# Interface edits to a minibinder against NADH-quinone oxidoreductase

Target, an FCB group NADH-quinone oxidoreductase (possibly a single domain): MSDKSTEFFEKFQDKIAKIIKKPKRIYFNIKNEDLREISDYLFNTMGCRLSICTATEVYDGLEVLYHFSDDTTGIYYNPRVKTGLENPEINSITPLIEGANWIEREMYDLFGIKFKGHPDLKKLLTINNPHFSEDDHPMRFNRNRTKEK

Starting binder, 76 residues: MSLEELAERILEAGNDIDASYDIFEEFRFANLLIRPEFEDPKDRDNPYSLEYAVRDERGRYYMVYWDGNVRIERLN

Predicted structure:
């Protein structure tokens, strides 16, 4: 671990859970209420780049994984935030990291996750995509289509 | 980079979602969604199929399907 990595985990040790270290990636769970503070530190203090965001539905919630790259060391910091299936909501990081704007809109469109504090949270994809209905969030599991094959 | 090369790399990764993140970053796709399928919905370790929604740097959207084979479908 670099000196920056050690400092990050010491600073936020009371807010970080379930750390999984891989050769290039460090995954960890955080609460929604801590997302903006931790993202700000990764982006502004450590100089990480926000590379991608990943969303997935699990049996009892929706999860968002942020991929912050420290290009000087080649390490990714991957905080994970979970929200419930009904009225899913996560704090927007767009006010701090302008590059998150469109990714949060994509997740809103595809999963229905509301990003609290986003300056312009609108759908992007359902109007121009023949594979998806306007009435749904097409990446949510369809409970009426079981996986029987 | 070609879609054929992406398909070969995703086939090699199989159900290893973490390896797929590396592939998408290398091929400069924004990974928007992973939709794993499980025989037991509480078992998060062993998906038998995966669907990825991805966006390339030019704004083109694709579905990448893995179920032991790989198929890629352009959405826009």
């Amino acid at each position: 671990m670099s000196d920056k990595s050690t400092e990050f985990f010491e600073k936020f040790q009371d807010k970080i859970a379930k750390i999984i270290k891989k050769p290039k990636r460090i995954y960890f769970n955080i609460k929604n209420e801590d997302l903006r503070e931790i993202s700000d530190y990764l982006f502004n203090t450590m100089g990480c780049r926000l590379s991608i965001c990943t969303a997935t539905e699990v049996y009892d919630g929706l999860e968002v994984l942020y991929h912050f790259s420290d290009d000087t060391t080649g390490i990714y910091y991957n905080p994970r935030v979970k929200t419930g299936l009904e009225n899913p909501e996560i704090n927007s990081i767009t006010p701090l990291i302008e590059g998150a704007n469109w990714i949060e809109r994509e997740m809103y469109d595809l999963f229905g996750i509301k990003f609290k504090g986003h300056p312009d949270l609108k759908k992007l994809l359902t109007i121009n995509n023949p594979h998806f209905s306007e009435d749904d969030h097409p990446m949510r599991f369809n409970r009426n289509r079981t996986k029987e094959k | 980079m070609s879609l054929e090369e992406l398909a070969e790399r995703i086939l090699e990764a199989g159900n290893d979602i973490d390896a797929s993140y590396d592939i998408f970053e290398e091929f400069r796709f924004a990974n928007l969604l992973i939709r794993p399928e499980f025989e037991d919905p509480k078992d998060r370790d062993n998906p038998y199929s995966l669907e990825y929604a991805v966006r390339d740097e030019r704004g083109r959207y694709y579905m990448v399907y893995w179920d032991g084979n790989v198929r890629i479908e352009r959405l826009n």

The target site centred on a strand carrying Thr54 and Ala55, which paired with binder strand 1 through the backbones of Leu32 and Ile34. Binder helix 2 met a target surface that included Lys22, Arg25, Tyr27 and Tyr76, while the binder's sheet reached a target helix (Glu106, Leu110, Phe111) and loop (Met139, Phe141). All structures and outcomes here were computed, and none was measured. Each design was compared with its parent, the best design up to that point.

## 1. N31P

With N31P introduced, predicted affinity rose sharply, and this design became the parent. In binder strand 1, Asn31 had hydrogen-bonded to target Thr54; proline did so through its backbone. Binder Ile34 also gained a backbone hydrogen bond to target Glu57, extending the strand pairing. The rigid ring may have held the strand in a shape suited to that pairing.

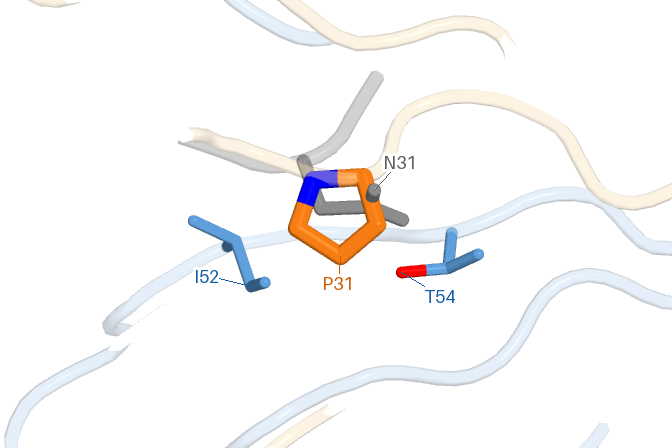
N31P, with the old side chain in gray, the new one in orange, and target Ile52 and Thr54 in blue. Only one of the repeated predictions is pictured each time, with dashes for its possible hydrogen bonds; only those that persist from model to model count as bonds in the text.

## 2. P31M

The P31M variant was predicted to bind far more weakly than the parent. Methionine only grazed target Ile52, Cys53 and Thr54, the backbone hydrogen bond to Thr54 disappeared, and the binder shifted. A flexible side chain probably could not replace proline's restraint on the backbone.

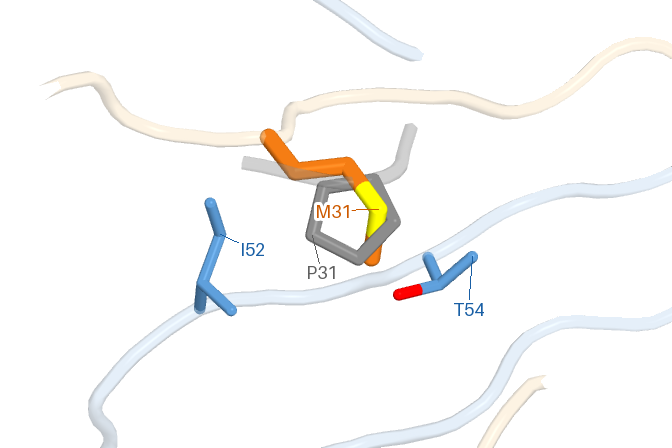
P31M beside target Ile52 and Thr54.

## 3. R35K and E51S

Once R35K and E51S were introduced, the modelled interaction weakened greatly. Arg35, in binder strand 1, had formed a salt bridge with target Glu57 and hydrogen bonds to the backbone of target Met139 and Phe141. Lysine, with the same charge but fewer donor groups, kept none of these. Binder position 51, in strand 2, made only marginal contact before and after. The binder moved, and its Leu32 lost backbone pairing with target Ala55. The contacts pointed to R35K, although neither edit was tested alone.

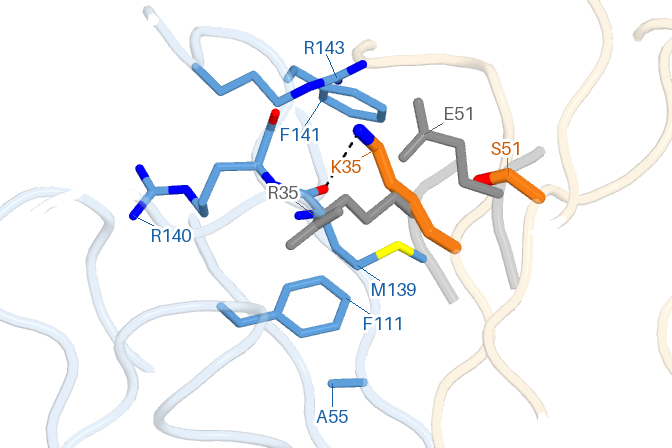
R35K and E51S near target Ala55, Met139 and Phe141, with the old binder laid onto the new pose.

## 4. P31Y

With P31Y in place, computed affinity fell steeply. The binder could not be positioned reliably, so the tyrosine's contacts were unknown. As with methionine, the result suggested that a larger side chain was no substitute for the compact proline beside target Thr54.

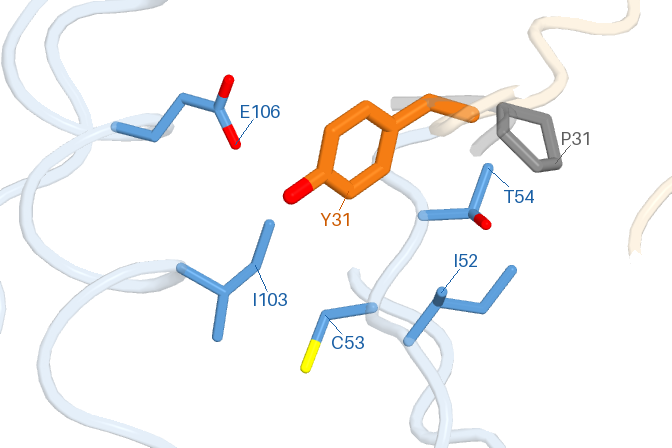
P31Y laid onto the parent's pose, near target Ile52, Thr54 and Glu106.

## 5. D22L and R35K

For the variant carrying D22L and R35K, predicted binding was much weaker than the parent's, and no dependable pose emerged. Asp22, in binder helix 2, had formed a salt bridge with target Arg25, which leucine cannot make. Lysine again replaced the binder arginine that had linked target Glu57 and the Met139 loop. Either edit, or both, could have been responsible.

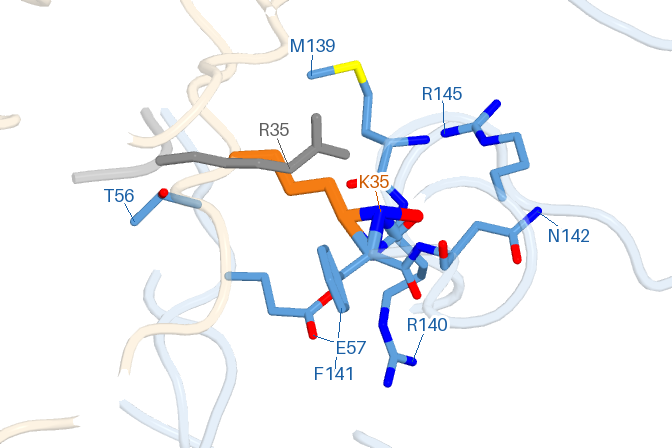
R35K with target Glu57, Met139 and Phe141.

## 6. Y21M

Once Y21M was made, the predicted interaction weakened severely, leaving the binder's placement uncertain. Tyr21, in binder helix 2, had nestled among target Arg25, Tyr27, Thr54, Leu65 and His67. A broad aromatic ring probably filled this surface in a way that slender methionine could not.

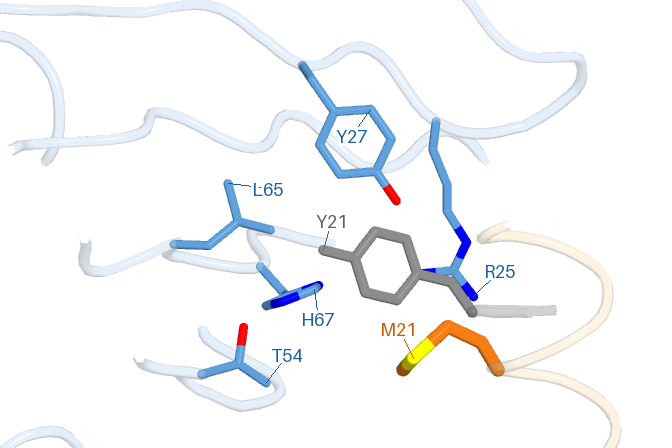
Y21M among target Arg25, Tyr27, Thr54, Leu65 and His67.

## 7. S20A and L33G

With S20A and L33G introduced, predicted affinity rose, and both joined N31P in the new parent. Binder position 20, in helix 2, had no lasting target contact in either form. Leu33, in binder strand 1, had rested against target Ala55 and Phe111, which glycine only brushed. The binder shifted, giving up its backbone bond to target Glu57, while its Arg35 settled against target Met139 and Phe141 and its Glu37 against Phe141. Removing bulk may have allowed a better fit, and alanine may have steadied the helix; the two effects were not separated.

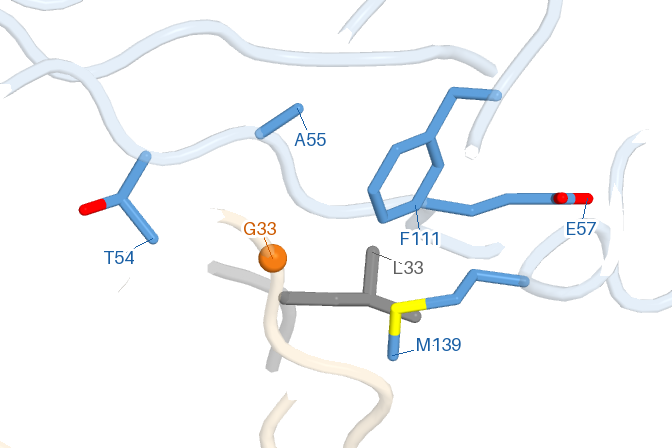
L33G with target Ala55, Phe111 and Met139.

## 8. I34S

The I34S variant was expected to bind far less tightly than the parent. Serine kept binder strand 1 paired with target Ala55 and added a hydrogen bond to target Thr56, but isoleucine's packing against target Thr54 vanished. Binder Tyr21 also lost contact with target Arg25 and Leu65. The new polar bond apparently did not repay the lost packing.

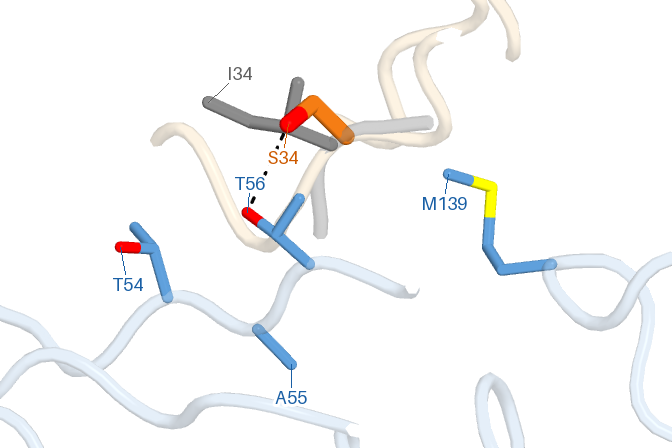
I34S beside target Thr54, Ala55 and Thr56.

## 9. D40N

Once D40N was introduced, the modelled interaction persisted essentially unaltered, and the parent was kept. Neither residue at this binder loop position engaged the target consistently. Binder Arg35 gained hydrogen bonds to the backbone of target Pro138 and Met139, without evident benefit.

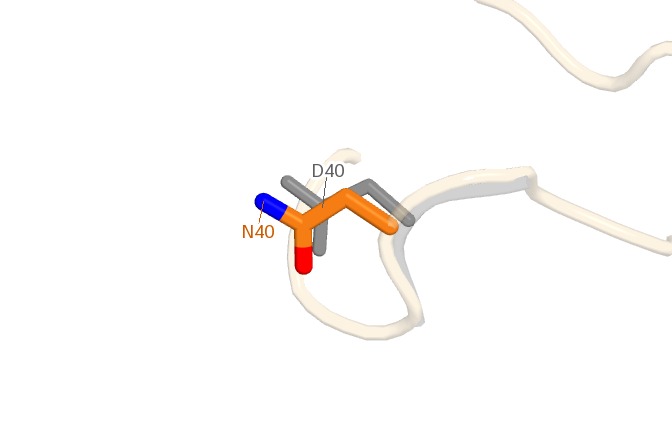
D40N, with no target residue near enough to be drawn.

## 10. A53Y

With A53Y in place, computed affinity held steady, and the edit was not retained. Ala53, in binder strand 2, had touched target Leu110 and Met139; tyrosine kept only Met139. Binder Tyr61 picked up both residues, while binder Arg35 and Met63 lost Met139. The larger ring seemed to redistribute packing without improving it.

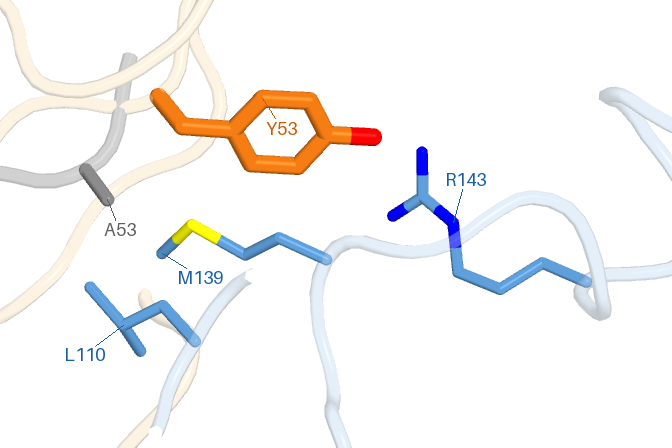
A53Y with target Leu110, Met139 and Arg143.

## 11. D18N and L32E

The variant with D18N and L32E had far weaker predicted binding than the parent and could not be placed with confidence. Asp18, in binder helix 2, had formed a salt bridge with target Lys22 and a hydrogen bond to target Tyr27; asparagine removed its charge. Leu32, in binder strand 1, had lain against target Ile52 and Glu106, where glutamate would risk burial beside another acid. Both were plausible causes.

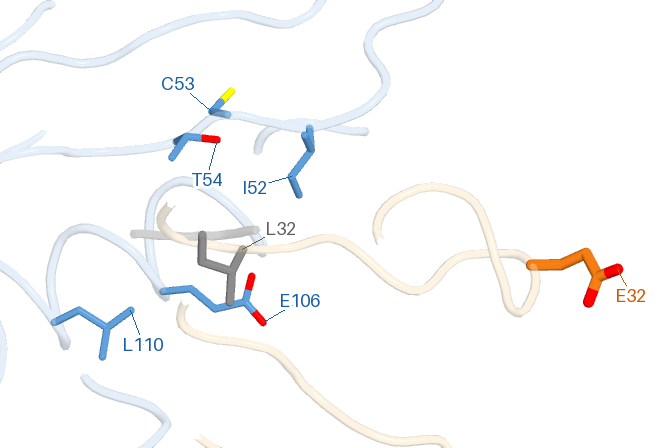
L32E laid onto the parent's pose, near target Ile52, Glu106 and Leu110.

## 12. R44V

After R44V was made, the predicted interaction remained about as strong, and the parent stood. Arg44, in a binder loop, had formed a salt bridge with target Glu63 but also lay near the positive charges of target Arg80 and Lys82. Valine made no consistent contact, so the lost attraction and relieved repulsion may have cancelled.

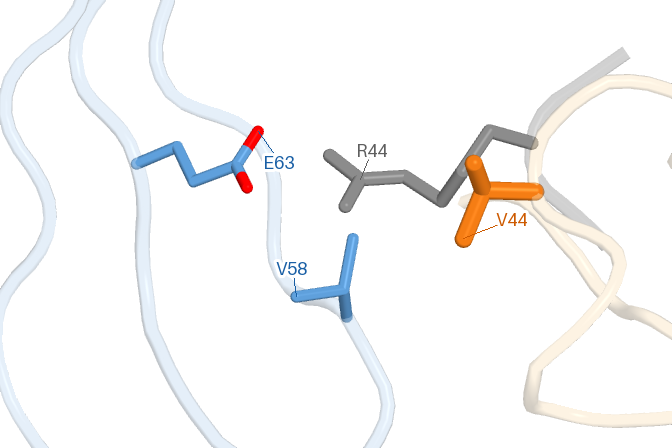
R44V near target Val58 and Glu63.

## 13. Y61L

With Y61L introduced, predicted affinity fell. Tyr61, in binder strand 3, had hydrogen-bonded to target Glu106 and leaned against both it and target Leu125. Leucine, shorter and lacking a hydroxyl, kept no stable contact, which probably explained the decline.

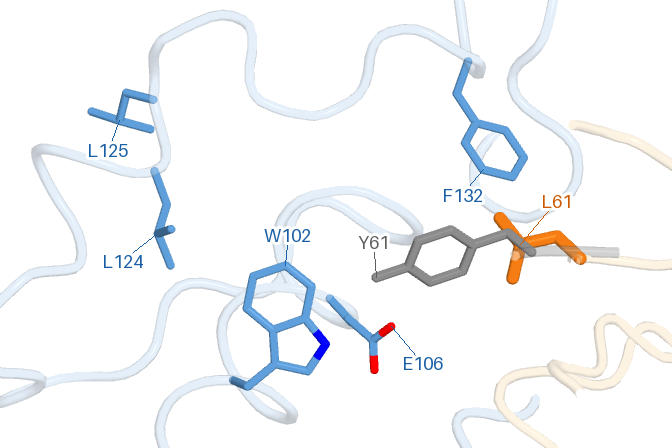
Y61L with target Trp102, Glu106 and Leu125.

## 14. G33M

The G33M variant was computed to bind much more weakly than the parent. Methionine reached from binder strand 1 to target Phe111 and Phe141, but binder Glu25, Leu32 and Arg35 lost their packing against target Tyr76, Ile52 and Met139, respectively. Bulk here apparently bought local contact at the expense of the wider fit, consistent with the earlier gain when L33G accompanied S20A.

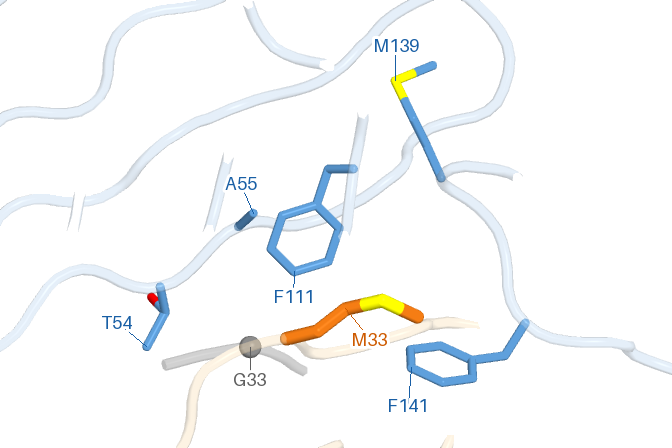
G33M with target Phe111, Met139 and Phe141.

## 15. I34F and R35F

Once I34F and R35F were introduced into binder strand 1, the modelled interaction weakened. Binder Phe34 stayed paired with target Ala55 but lay against target Thr56 instead of Thr54, which binder Tyr21 also lost. Binder Phe35 kept target Met139 and exchanged target Phe141 for Phe111. The adjacent rings may have disturbed the packing around the paired strands, though their separate effects were unknown.

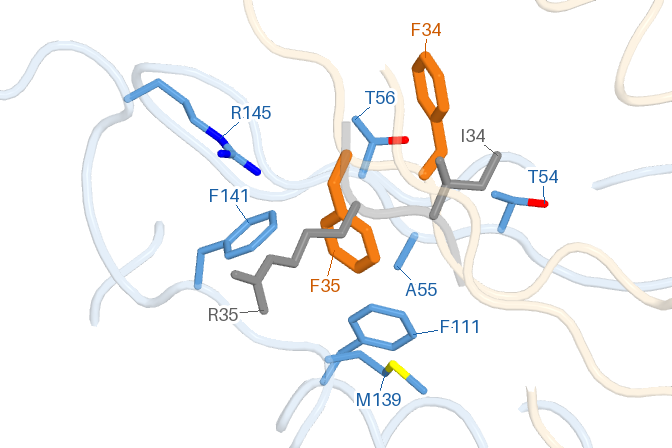
I34F and R35F with target Thr54, Thr56, Phe111 and Met139.

## 16. E25Y and M63N

With E25Y and M63N in place, computed affinity dropped sharply. Glu25, in binder helix 2, had formed a salt bridge with target Lys24 and a hydrogen bond to target Tyr76; tyrosine traded these for contact with target Ile52. In binder strand 3, Met63 had rested on target Met139, which the shorter, polar asparagine scarcely reached. Either loss could have contributed.

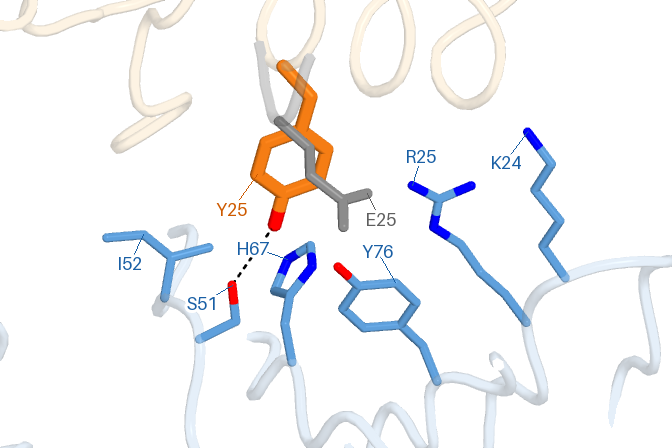
E25Y with target Lys24, Ile52 and Tyr76.

## 17. R55Y

The R55Y variant was predicted to bind far more weakly than the parent. Arg55, in binder strand 2, had lain along target Glu106 and formed a salt bridge with it. Tyrosine met target Trp102 instead, and binder Tyr21 lost contact with target Arg25 and Thr54. Aromatic packing seemed a poor exchange for the charge pair.

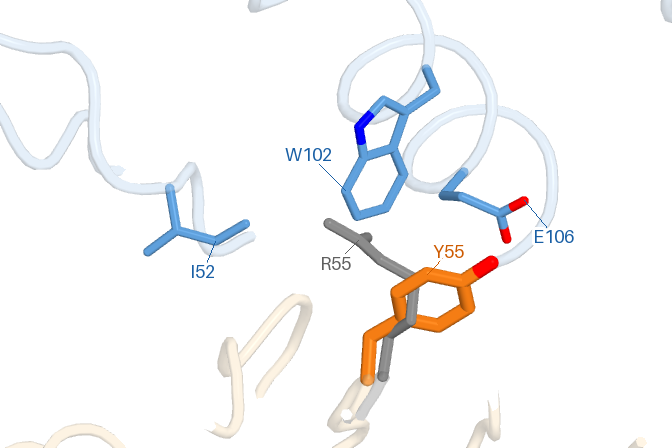
R55Y with target Ile52, Trp102 and Glu106.

## 18. L32F and R35T

Once L32F and R35T were introduced, the predicted interaction was about as strong as before, and neither edit was kept. In binder strand 1, Phe32 preserved the pairing with target Ala55 and contact with target Glu106, leaving target Ile52 for Leu110 and Leu125. Binder Thr35 hydrogen-bonded to the backbone of target Met139 and touched target Phe141. Binder Pro36, Glu37 and Ala53 each lost some packing, so gains and losses may have balanced.

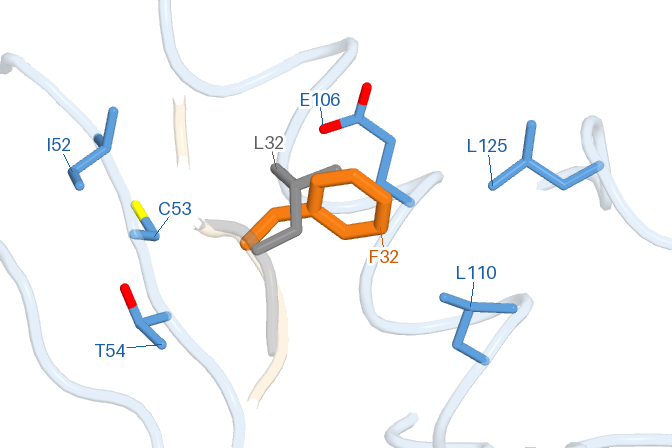
L32F with target Ile52, Glu106, Leu110 and Leu125.

## The final design and the target's preferences

Design 7, carrying S20A, N31P and L33G, was the best overall. Its interface was modelled with confidence, and its predicted binding was far stronger than that of the starting binder.

Final sequence: MSLEELAERILEAGNDIDAAYDIFEEFRFAPLGIRPEFEDPKDRDNPYSLEYAVRDERGRYYMVYWDGNVRIERLN

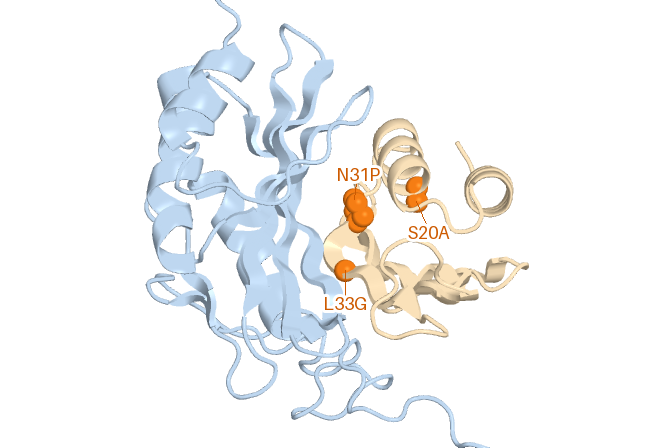
The final complex, with the target in pale blue, the binder in pale orange, and side chains that differ from the start as orange spheres.

The predictions favored a binder strand paired with the target at Ala55. Along that strand they favored proline at 31, a hydrophobic residue at 32, glycine over methionine at 33, and isoleucine at 34 against target Thr54. Binder Arg35 suited the target's Met139 loop, although threonine was tolerated alongside L32F.

In binder helix 2, the predictions favored aromatic Tyr21 and acids at 18, 22 and 25 facing target Lys22, Lys24 and Arg25, though those acids were changed only in paired edits. Target Glu106 was best served by a salt bridge from binder Arg55 and a hydrogen bond from binder Tyr61. Binder positions 40, 44 and 53 tolerated the edits tried. The predictions argued against replacing binder Pro31, adding bulk at 33, putting a small polar residue at 34, or giving up Tyr21 or the polar partners of target Glu106.